An arginine on a helix of the target lay among polar and aromatic light-chain side chains in the starting complex. The target was a Rap1a immunity protein domain-containing protein from Rhodocyclales, possibly a single domain of it, and the binder was an antibody Fv. Each structure and reported effect came from computational prediction of the complex, not from measurement.

Target sequence: MKFLVLIVALFAVPAHAYSGKELREDCLAAEGAFAASAASPNAYQSPRGARCLGYLEGFVDGYAVSDHLAESVGVTLNAFCLPKSADLSYRLVRSVLAYLDRQPPNPESSTATLVAAALSRTFPCAEPLEPRR

Starting Fv: VH: EVQLQESGPSLVKPSQTLSLTCSVTGDSIKDLSLSWIRKFPGNKLEYMGYIYYSGATFYHPSLKSRISITRDTSKNQYYLQLNSVTTEDTATYYCARNGLDYWGQGTSVTVSS VL: DIVLTQSPATLSVTPGDSVSLSCRASQSVGRVLHWYQQKSHESPRLLIKYAKERASGIPSRFSGSGSGTDFTLSINSVETEDFGMYFCQQDALRPLTFGGGTKLEIK

Here is the predicted structure of the unmutated complex.
Amino acid sequence: MKFLVLIVALFAVPAHAYSGKELREDCLAAEGAFAASAASPNAYQSPRGARCLGYLEGFVDGYAVSDHLAESVGVTLNAFCLPKSADLSYRLVRSVLAYLDRQPPNPESSTATLVAAALSRTFPCAEPLEPRR
Amino acid sequence: EVQLQESGPSLVKPSQTLSLTCSVTGDSIKDLSLSWIRKFPGNKLEYMGYIYYSGATFYHPSLKSRISITRDTSKNQYYLQLNSVTTEDTATYYCARNGLDYWGQGTSVTVSS
Amino acid sequence: DIVLTQSPATLSVTPGDSVSLSCRASQSVGRVLHWYQQKSHESPRLLIKYAKERASGIPSRFSGSGSGTDFTLSINSVETEDFGMYFCQQDALRPLTFGGGTKLEIK
Repeated sequence: MKFLVLIVALFAVPAHAYSGKELREDCLAAEGAFAASAASPNAYQSPRGARCLGYLEGFVDGYAVSDHLAESVGVTLNAFCLPKSADLSYRLVRSVLAYLDRQPPNPESSTATLVAAALSRTFPCAEPLEPRR
Repeated sequence: EVQLQESGPSLVKPSQTLSLTCSVTGDSIKDLSLSWIRKFPGNKLEYMGYIYYSGATFYHPSLKSRISITRDTSKNQYYLQLNSVTTEDTATYYCARNGLDYWGQGTSVTVSS
Repeated sequence: DIVLTQSPATLSVTPGDSVSLSCRASQSVGRVLHWYQQKSHESPRLLIKYAKERASGIPSRFSGSGSGTDFTLSINSVETEDFGMYFCQQDALRPLTFGGGTKLEIK
């Protein structure tokens, strides 16, 4: 009884993965902050906007590290290729919102999968997976 | 299966307010986002704006001063209101769910005196 | 606003012909470019999403290609039910915009 109760308490509130619905709502708040402040860097001041931007920027930073490490063994990860632009954060938010608008309101795919799918479509690499020419 | 149907007047006089309804069957609109699109004579499509399932709205900048998109979740309906219409607002008006993958039948509106 | 320019404005063909419809964006949209068909007295129907992904229920004779600013919708062996209007649409940046359309008509 005590051991079972302790196990249930440890898993009674599972660590909820950040859902596609939560991402969509948070990124709508982030996009609204960009529009309201015209080139304002203050999209982080909204708790929901900050969660969106933190997730997306963490995702792309993690990808960049993985790509850098893959290069040390002669592999290039060509899932997506981000531009060097001052408005990258806004474009990340737009990419995800545009993609999620074409999904069910509560997509069954993991949020990281949805972000990867969005970014691969918005930011294709110059060197495609298939041979050119 | 989700179904969308536009309804409202087919004729509106200049300077009046155009009011349209999009009725939804087959699902609750609490989890839906809806866009309004219009098609002018000459086959030009204009994205007018949307209302998100959270209640957040976006309007095309050229319409922002005249447009309102609202909903009533208890009636499972969305509404478009366009103020101060002119003959240039003559068009077929569509509602479409998120991703624009499913559209209503459209309703033709003529603005004429 | 991102302007989408479709060409040709009208394309007259015989059933069985293969055709290509062009859409050019005024600035890059990546692959965030979608294609719609609208037949007479019908509502628009999504054909292709993200430049090349066929929507559910769309026949394999429809295909899309392109990235950045130049996009093509191809119809291999046009059928009689394919005549009508074709529109491209982008939602990479707000406001969402449509192309001016290409009319596919019988010769």

Numbering ran sequentially along each chain and followed no antibody scheme. The arginine, target R102, contacted light-chain H34, Y36, Y50, Q89 and D91. Each variant was made from, and compared with, the best design so far, termed the incumbent.

Heavy-chain Y53→W/light-chain V32→T gave a far poorer predicted binder. The tyrosine had rested against target R24 and E25 and hydrogen-bonded to the latter, while the valine had touched target T122. The variant could not be placed confidently on the target, so contacts could not explain the loss.

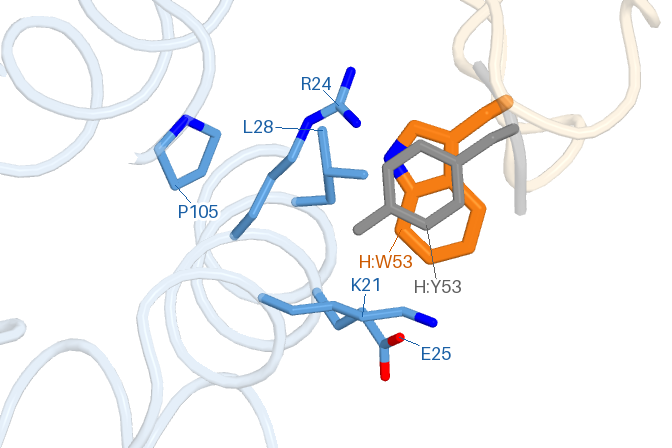
Heavy-chain Y53→W, with the old side chain gray, the new one orange and target residues, including R24, E25 and L28, blue. Throughout, dashed lines are the polar contacts of just the one model drawn; the text counts only contacts that most of the models share.

With heavy-chain D31→N/light-chain R31→G, computed binding went up, and this variant became the incumbent. The heavy-chain change removed a salt bridge to target K21. The glycine gave up packing against target P124, and its backbone hydrogen bond moved from target R121 to T122. Removing positive charge near target R121 may have helped, although neither change was tested alone.

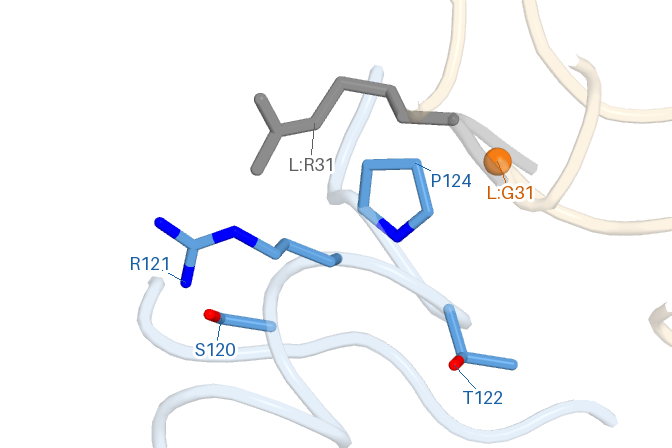
Light-chain R31→G beside target R121, T122 and P124.

Heavy-chain T57→L/light-chain A92→L was predicted to boost binding and was carried forward. The alanine had only grazed target R94, whereas the leucine packed against target R94 and T122 and hydrogen-bonded to that arginine through its backbone. Heavy-chain position 57 made no steady contact either way, so fuller light-chain packing was the likelier cause.

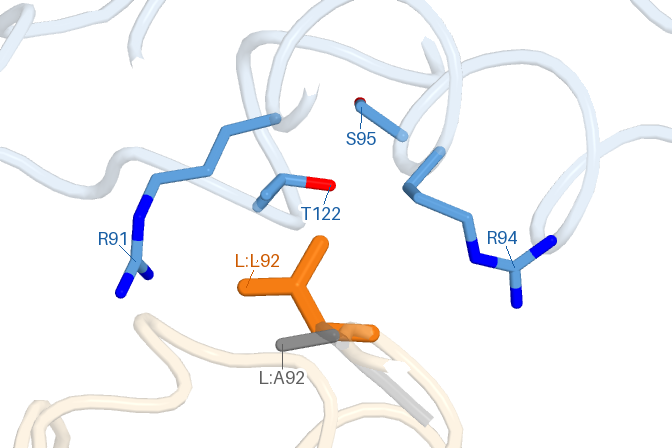
Light-chain A92→L among target R91, R94, S95 and T122.

For heavy-chain Y53→H/light-chain L92→F, the predicted effect was negative. The histidine kept contact with target R24 and added a hydrogen bond to target E25. The phenylalanine reached target R91 but lost both packing and hydrogen bonding with target R94, and nearby light-chain contacts with target Y90 and R91 disappeared. The ring may have been too bulky for this site.

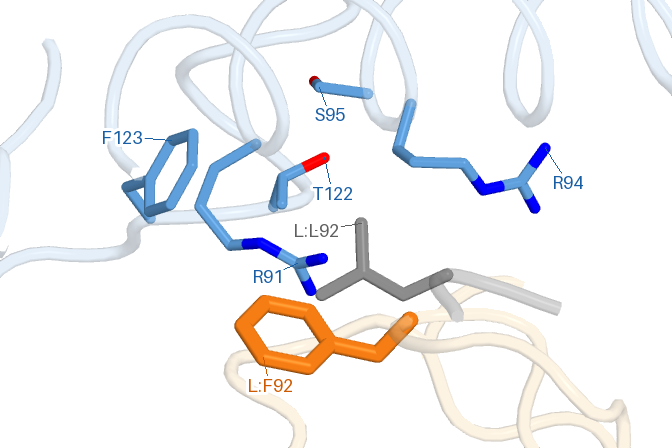
Light-chain L92→F near target R91, R94 and T122.

Heavy-chain S54→N/light-chain R94→L left computed binding about the same, and the incumbent stood. The asparagine only brushed target E25 and L28. The leucine lost a salt bridge to target E31, but removed a like charge beside target R94 and gained a backbone hydrogen bond to target Y90. These effects plausibly cancelled.

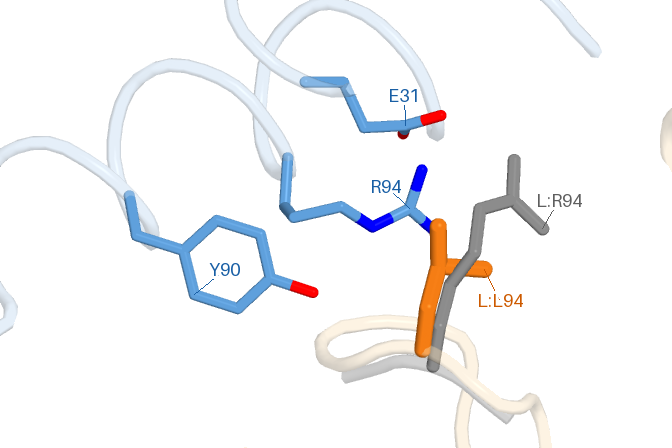
Light-chain R94→L with target E31, Y90 and R94.

Heavy-chain S33→K/heavy-chain Y50→H/light-chain R94→H produced a better predicted binder, which replaced the incumbent. Where the serine had made no steady contact, the lysine packed against target D101 and formed a salt bridge with it. Heavy-chain position 50 lost its marginal contacts. The light-chain histidine, much like leucine before it, traded the salt bridge to target E31 for a backbone hydrogen bond to target Y90. The lysine's charge pair was therefore a plausible source of the gain, though it was not isolated.

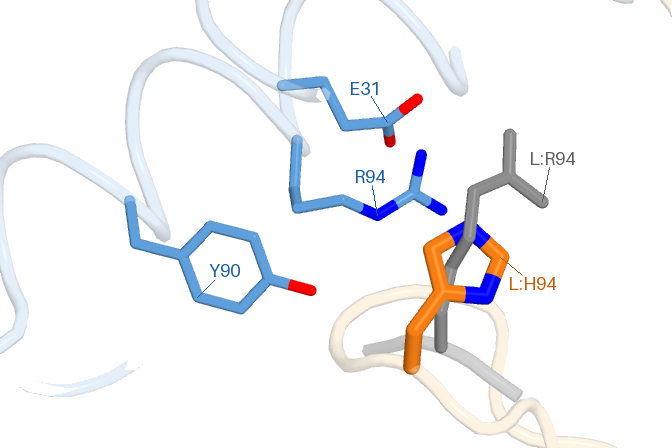
Light-chain R94→H with target E31, Y90 and R94.

The predicted effect of heavy-chain S54→N/light-chain L93→W was neutral, and neither change was kept. The tryptophan retained the leucine's packing against target Y90 and R91 and extended to target D87, but light-chain Q27 and S28 lost their hydrogen bonds to target R91, perhaps offsetting the added surface. The asparagine again stayed peripheral.

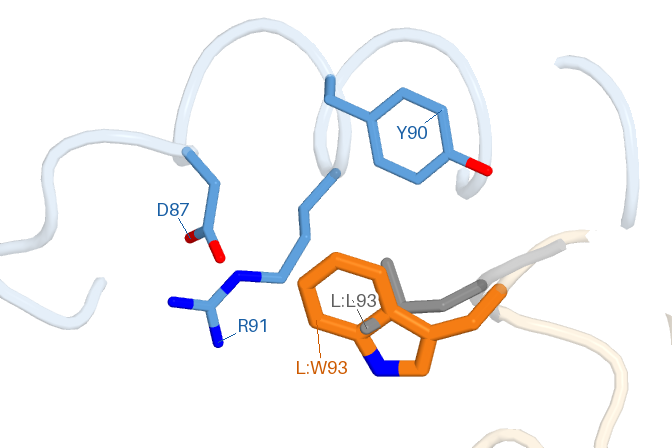
Light-chain L93→W beside target D87, Y90 and R91.

After light-chain Y50→W/Q89→K, computed binding held roughly level, and the incumbent remained. The tryptophan added packing against target A98 but lost the tyrosine's hydrogen bond to the target Y99 backbone. The lysine put positive charge near target R102, whose salt bridge with light-chain D91 disappeared. Broader aromatic packing may have balanced the poorer electrostatics.

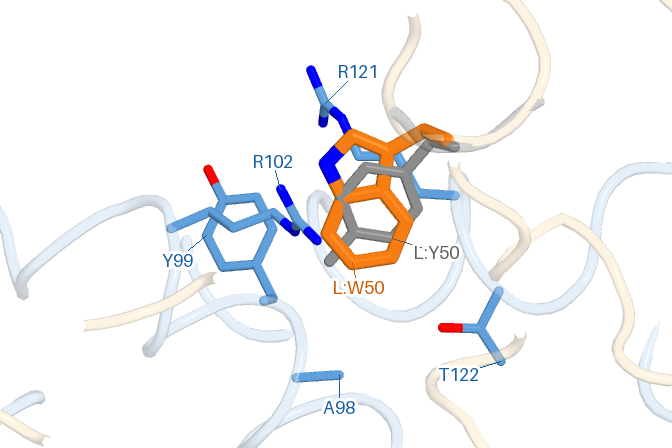
Light-chain Y50→W among target A98, Y99, R102 and R121.

Light-chain D91→T/L93→D was predicted to diminish binding. The threonine kept a backbone hydrogen bond to target R94 but, being uncharged, lost the salt bridges to target R94 and R102. The new aspartate gave up most of the leucine's packing against target Y90 and R91. Either loss could have been responsible.

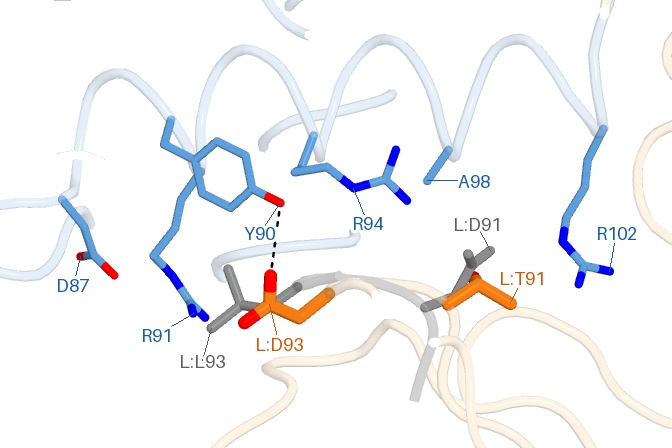
Light-chain D91→T/L93→D with target Y90, R91, R94 and R102.

Light-chain D91→E/L93→P made little difference to predicted binding and was not adopted. The glutamate kept the salt bridge to target R102, though not to target R94, and reached target A98 while approaching the like charge of target D101. The proline made only glancing contact. Since both this variant and the previous one shed the leucine's packing, the earlier decline more likely reflected removing the acid at light-chain position 91 or introducing one at 93.

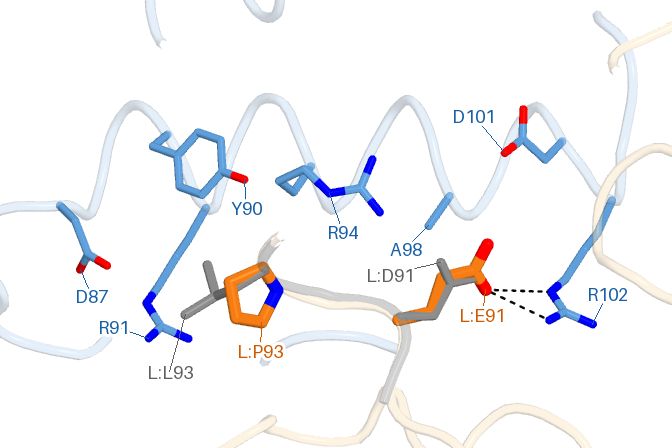
Light-chain D91→E/L93→P with target Y90, R94, A98, D101 and R102.

With heavy-chain G99→R/light-chain Q89→H, computed binding went down. The glycine backbone had hydrogen-bonded to target D101 and R102, whereas the arginine bonded to target Y99 and D101. The histidine made no steady contact. Heavy-chain K33 lost its salt bridge to target D101, and light-chain H34 its hydrogen bond to target R102, suggesting that the long cationic side chain disrupted its neighbours.

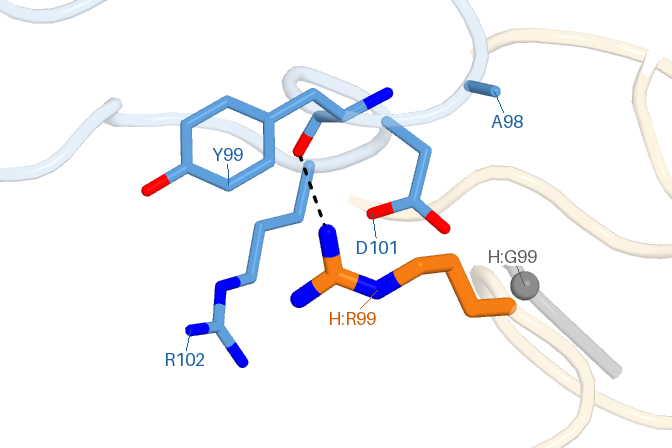
Heavy-chain G99→R near target A98, Y99, D101 and R102.

Light-chain K49→N/L92→I yielded a comparable predicted binder, leaving the incumbent in place. At framework position 49, a hydrogen bond to target R102 replaced packing against it. The isoleucine shifted its packing from target T122 to R91 and, unlike phenylalanine, preserved the backbone hydrogen bond to target R94, consistent with a site suited to medium aliphatic residues.

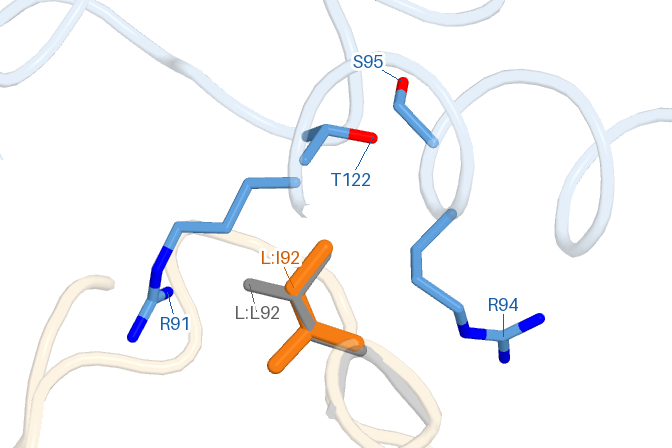
Light-chain L92→I among target R91, R94, S95 and T122.

For heavy-chain H50→Y/Y52→R/S54→N, the predicted effect was negligible, and the changes were dropped. The restored tyrosine hydrogen-bonded to target E31, and the asparagine remained marginal. The arginine kept packing against target L28 and replaced a hydrogen bond to target D101 with salt bridges to target E31 and D101. Repulsion from nearby target R94 may have offset these pairings.

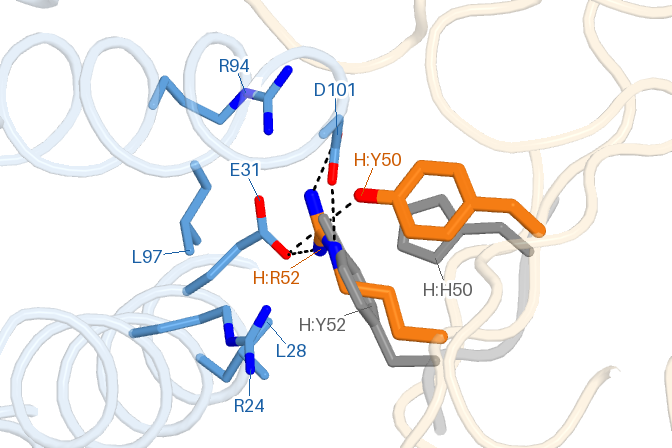
Heavy-chain H50→Y/Y52→R with target L28, E31, R94 and D101.

Light-chain S28→A/K49→L scarcely altered computed binding and was not retained. Position 28 bonded to target R91 through its backbone, which alanine did too. The leucine largely withdrew from target R102, suggesting that the lysine's packing there was dispensable.

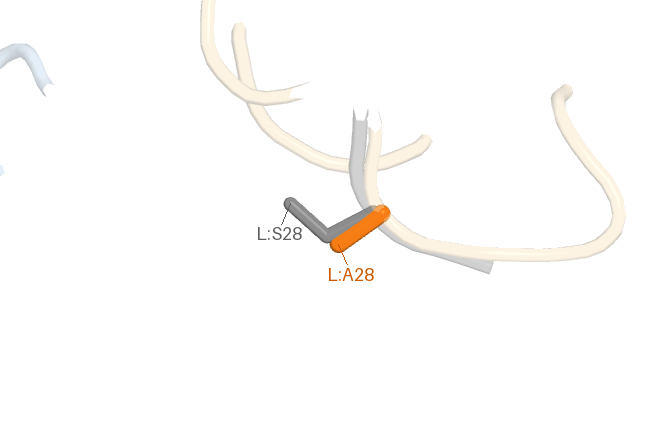
Light-chain S28→A, with no target residue close enough to be drawn.

Heavy-chain G99→A/light-chain H94→L was predicted to leave binding about unchanged, and the incumbent was kept. The alanine packed against target D101 and R102 in place of the glycine's hydrogen bonds, and light-chain D91 lost its salt bridge to target R102. The leucine kept the backbone hydrogen bond to target Y90 and added packing against target E31. New packing may have compensated for the polar losses.

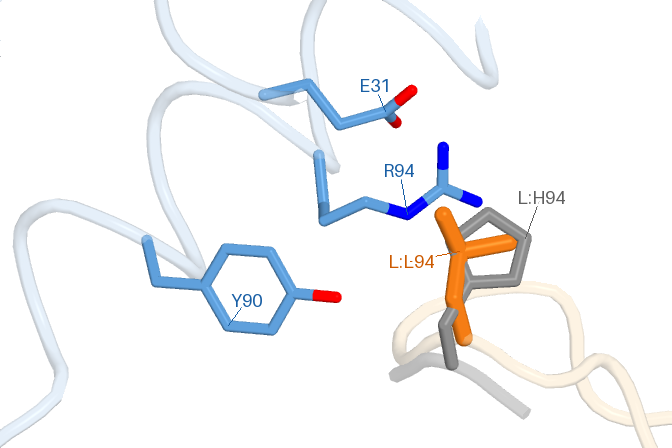
Light-chain H94→L with target E31, Y90 and R94.

The best design overall carried heavy-chain D31→N/S33→K/Y50→H/T57→L and light-chain R31→G/A92→L/R94→H. It was a far better predicted binder than the starting Fv, with a confidently modelled interface.

Final Fv: VH: EVQLQESGPSLVKPSQTLSLTCSVTGDSIKNLKLSWIRKFPGNKLEYMGHIYYSGALFYHPSLKSRISITRDTSKNQYYLQLNSVTTEDTATYYCARNGLDYWGQGTSVTVSS VL: DIVLTQSPATLSVTPGDSVSLSCRASQSVGGVLHWYQQKSHESPRLLIKYAKERASGIPSRFSGSGSGTDFTLSINSVETEDFGMYFCQQDLLHPLTFGGGTKLEIK

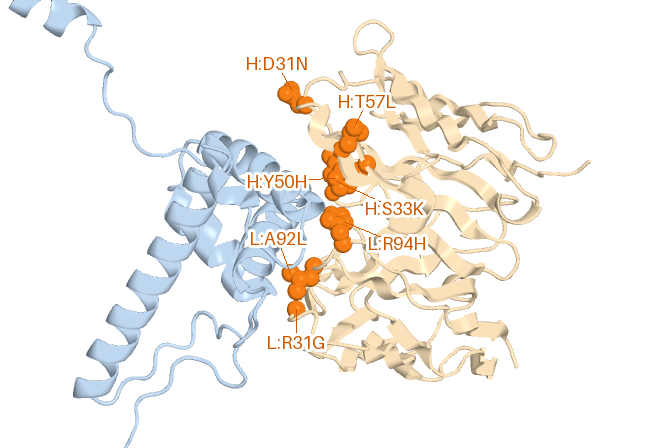
The whole final complex, with the target pale blue, the binder pale orange and side chains that differ from the start as orange spheres.

The predictions favored a binder that complemented the charged helical surface from target Y90 to R102. On the heavy-chain side, this meant lysine at 33 facing target D101, a small residue at 99, and tyrosine or arginine at 52, with Y53 retained against target R24. On the light-chain side, it meant an acid at 91 near target R94 and R102, leucine or isoleucine at 92, an aromatic ring at 50 and glycine at 31 beside target T122. Light-chain H34 and E53, never varied, supplied polar contacts with target R102 and R121, respectively. Light-chain positions 93 and 94 tolerated several side chains, and a salt bridge to target E31 appeared unnecessary.

Although each was seen only alongside another change, the predictions disfavored arginine at heavy-chain 99, phenylalanine at light-chain 92, and moving the acid from light-chain 91 to 93. They weighed most strongly against tryptophan at heavy-chain 53 combined with threonine at light-chain 32.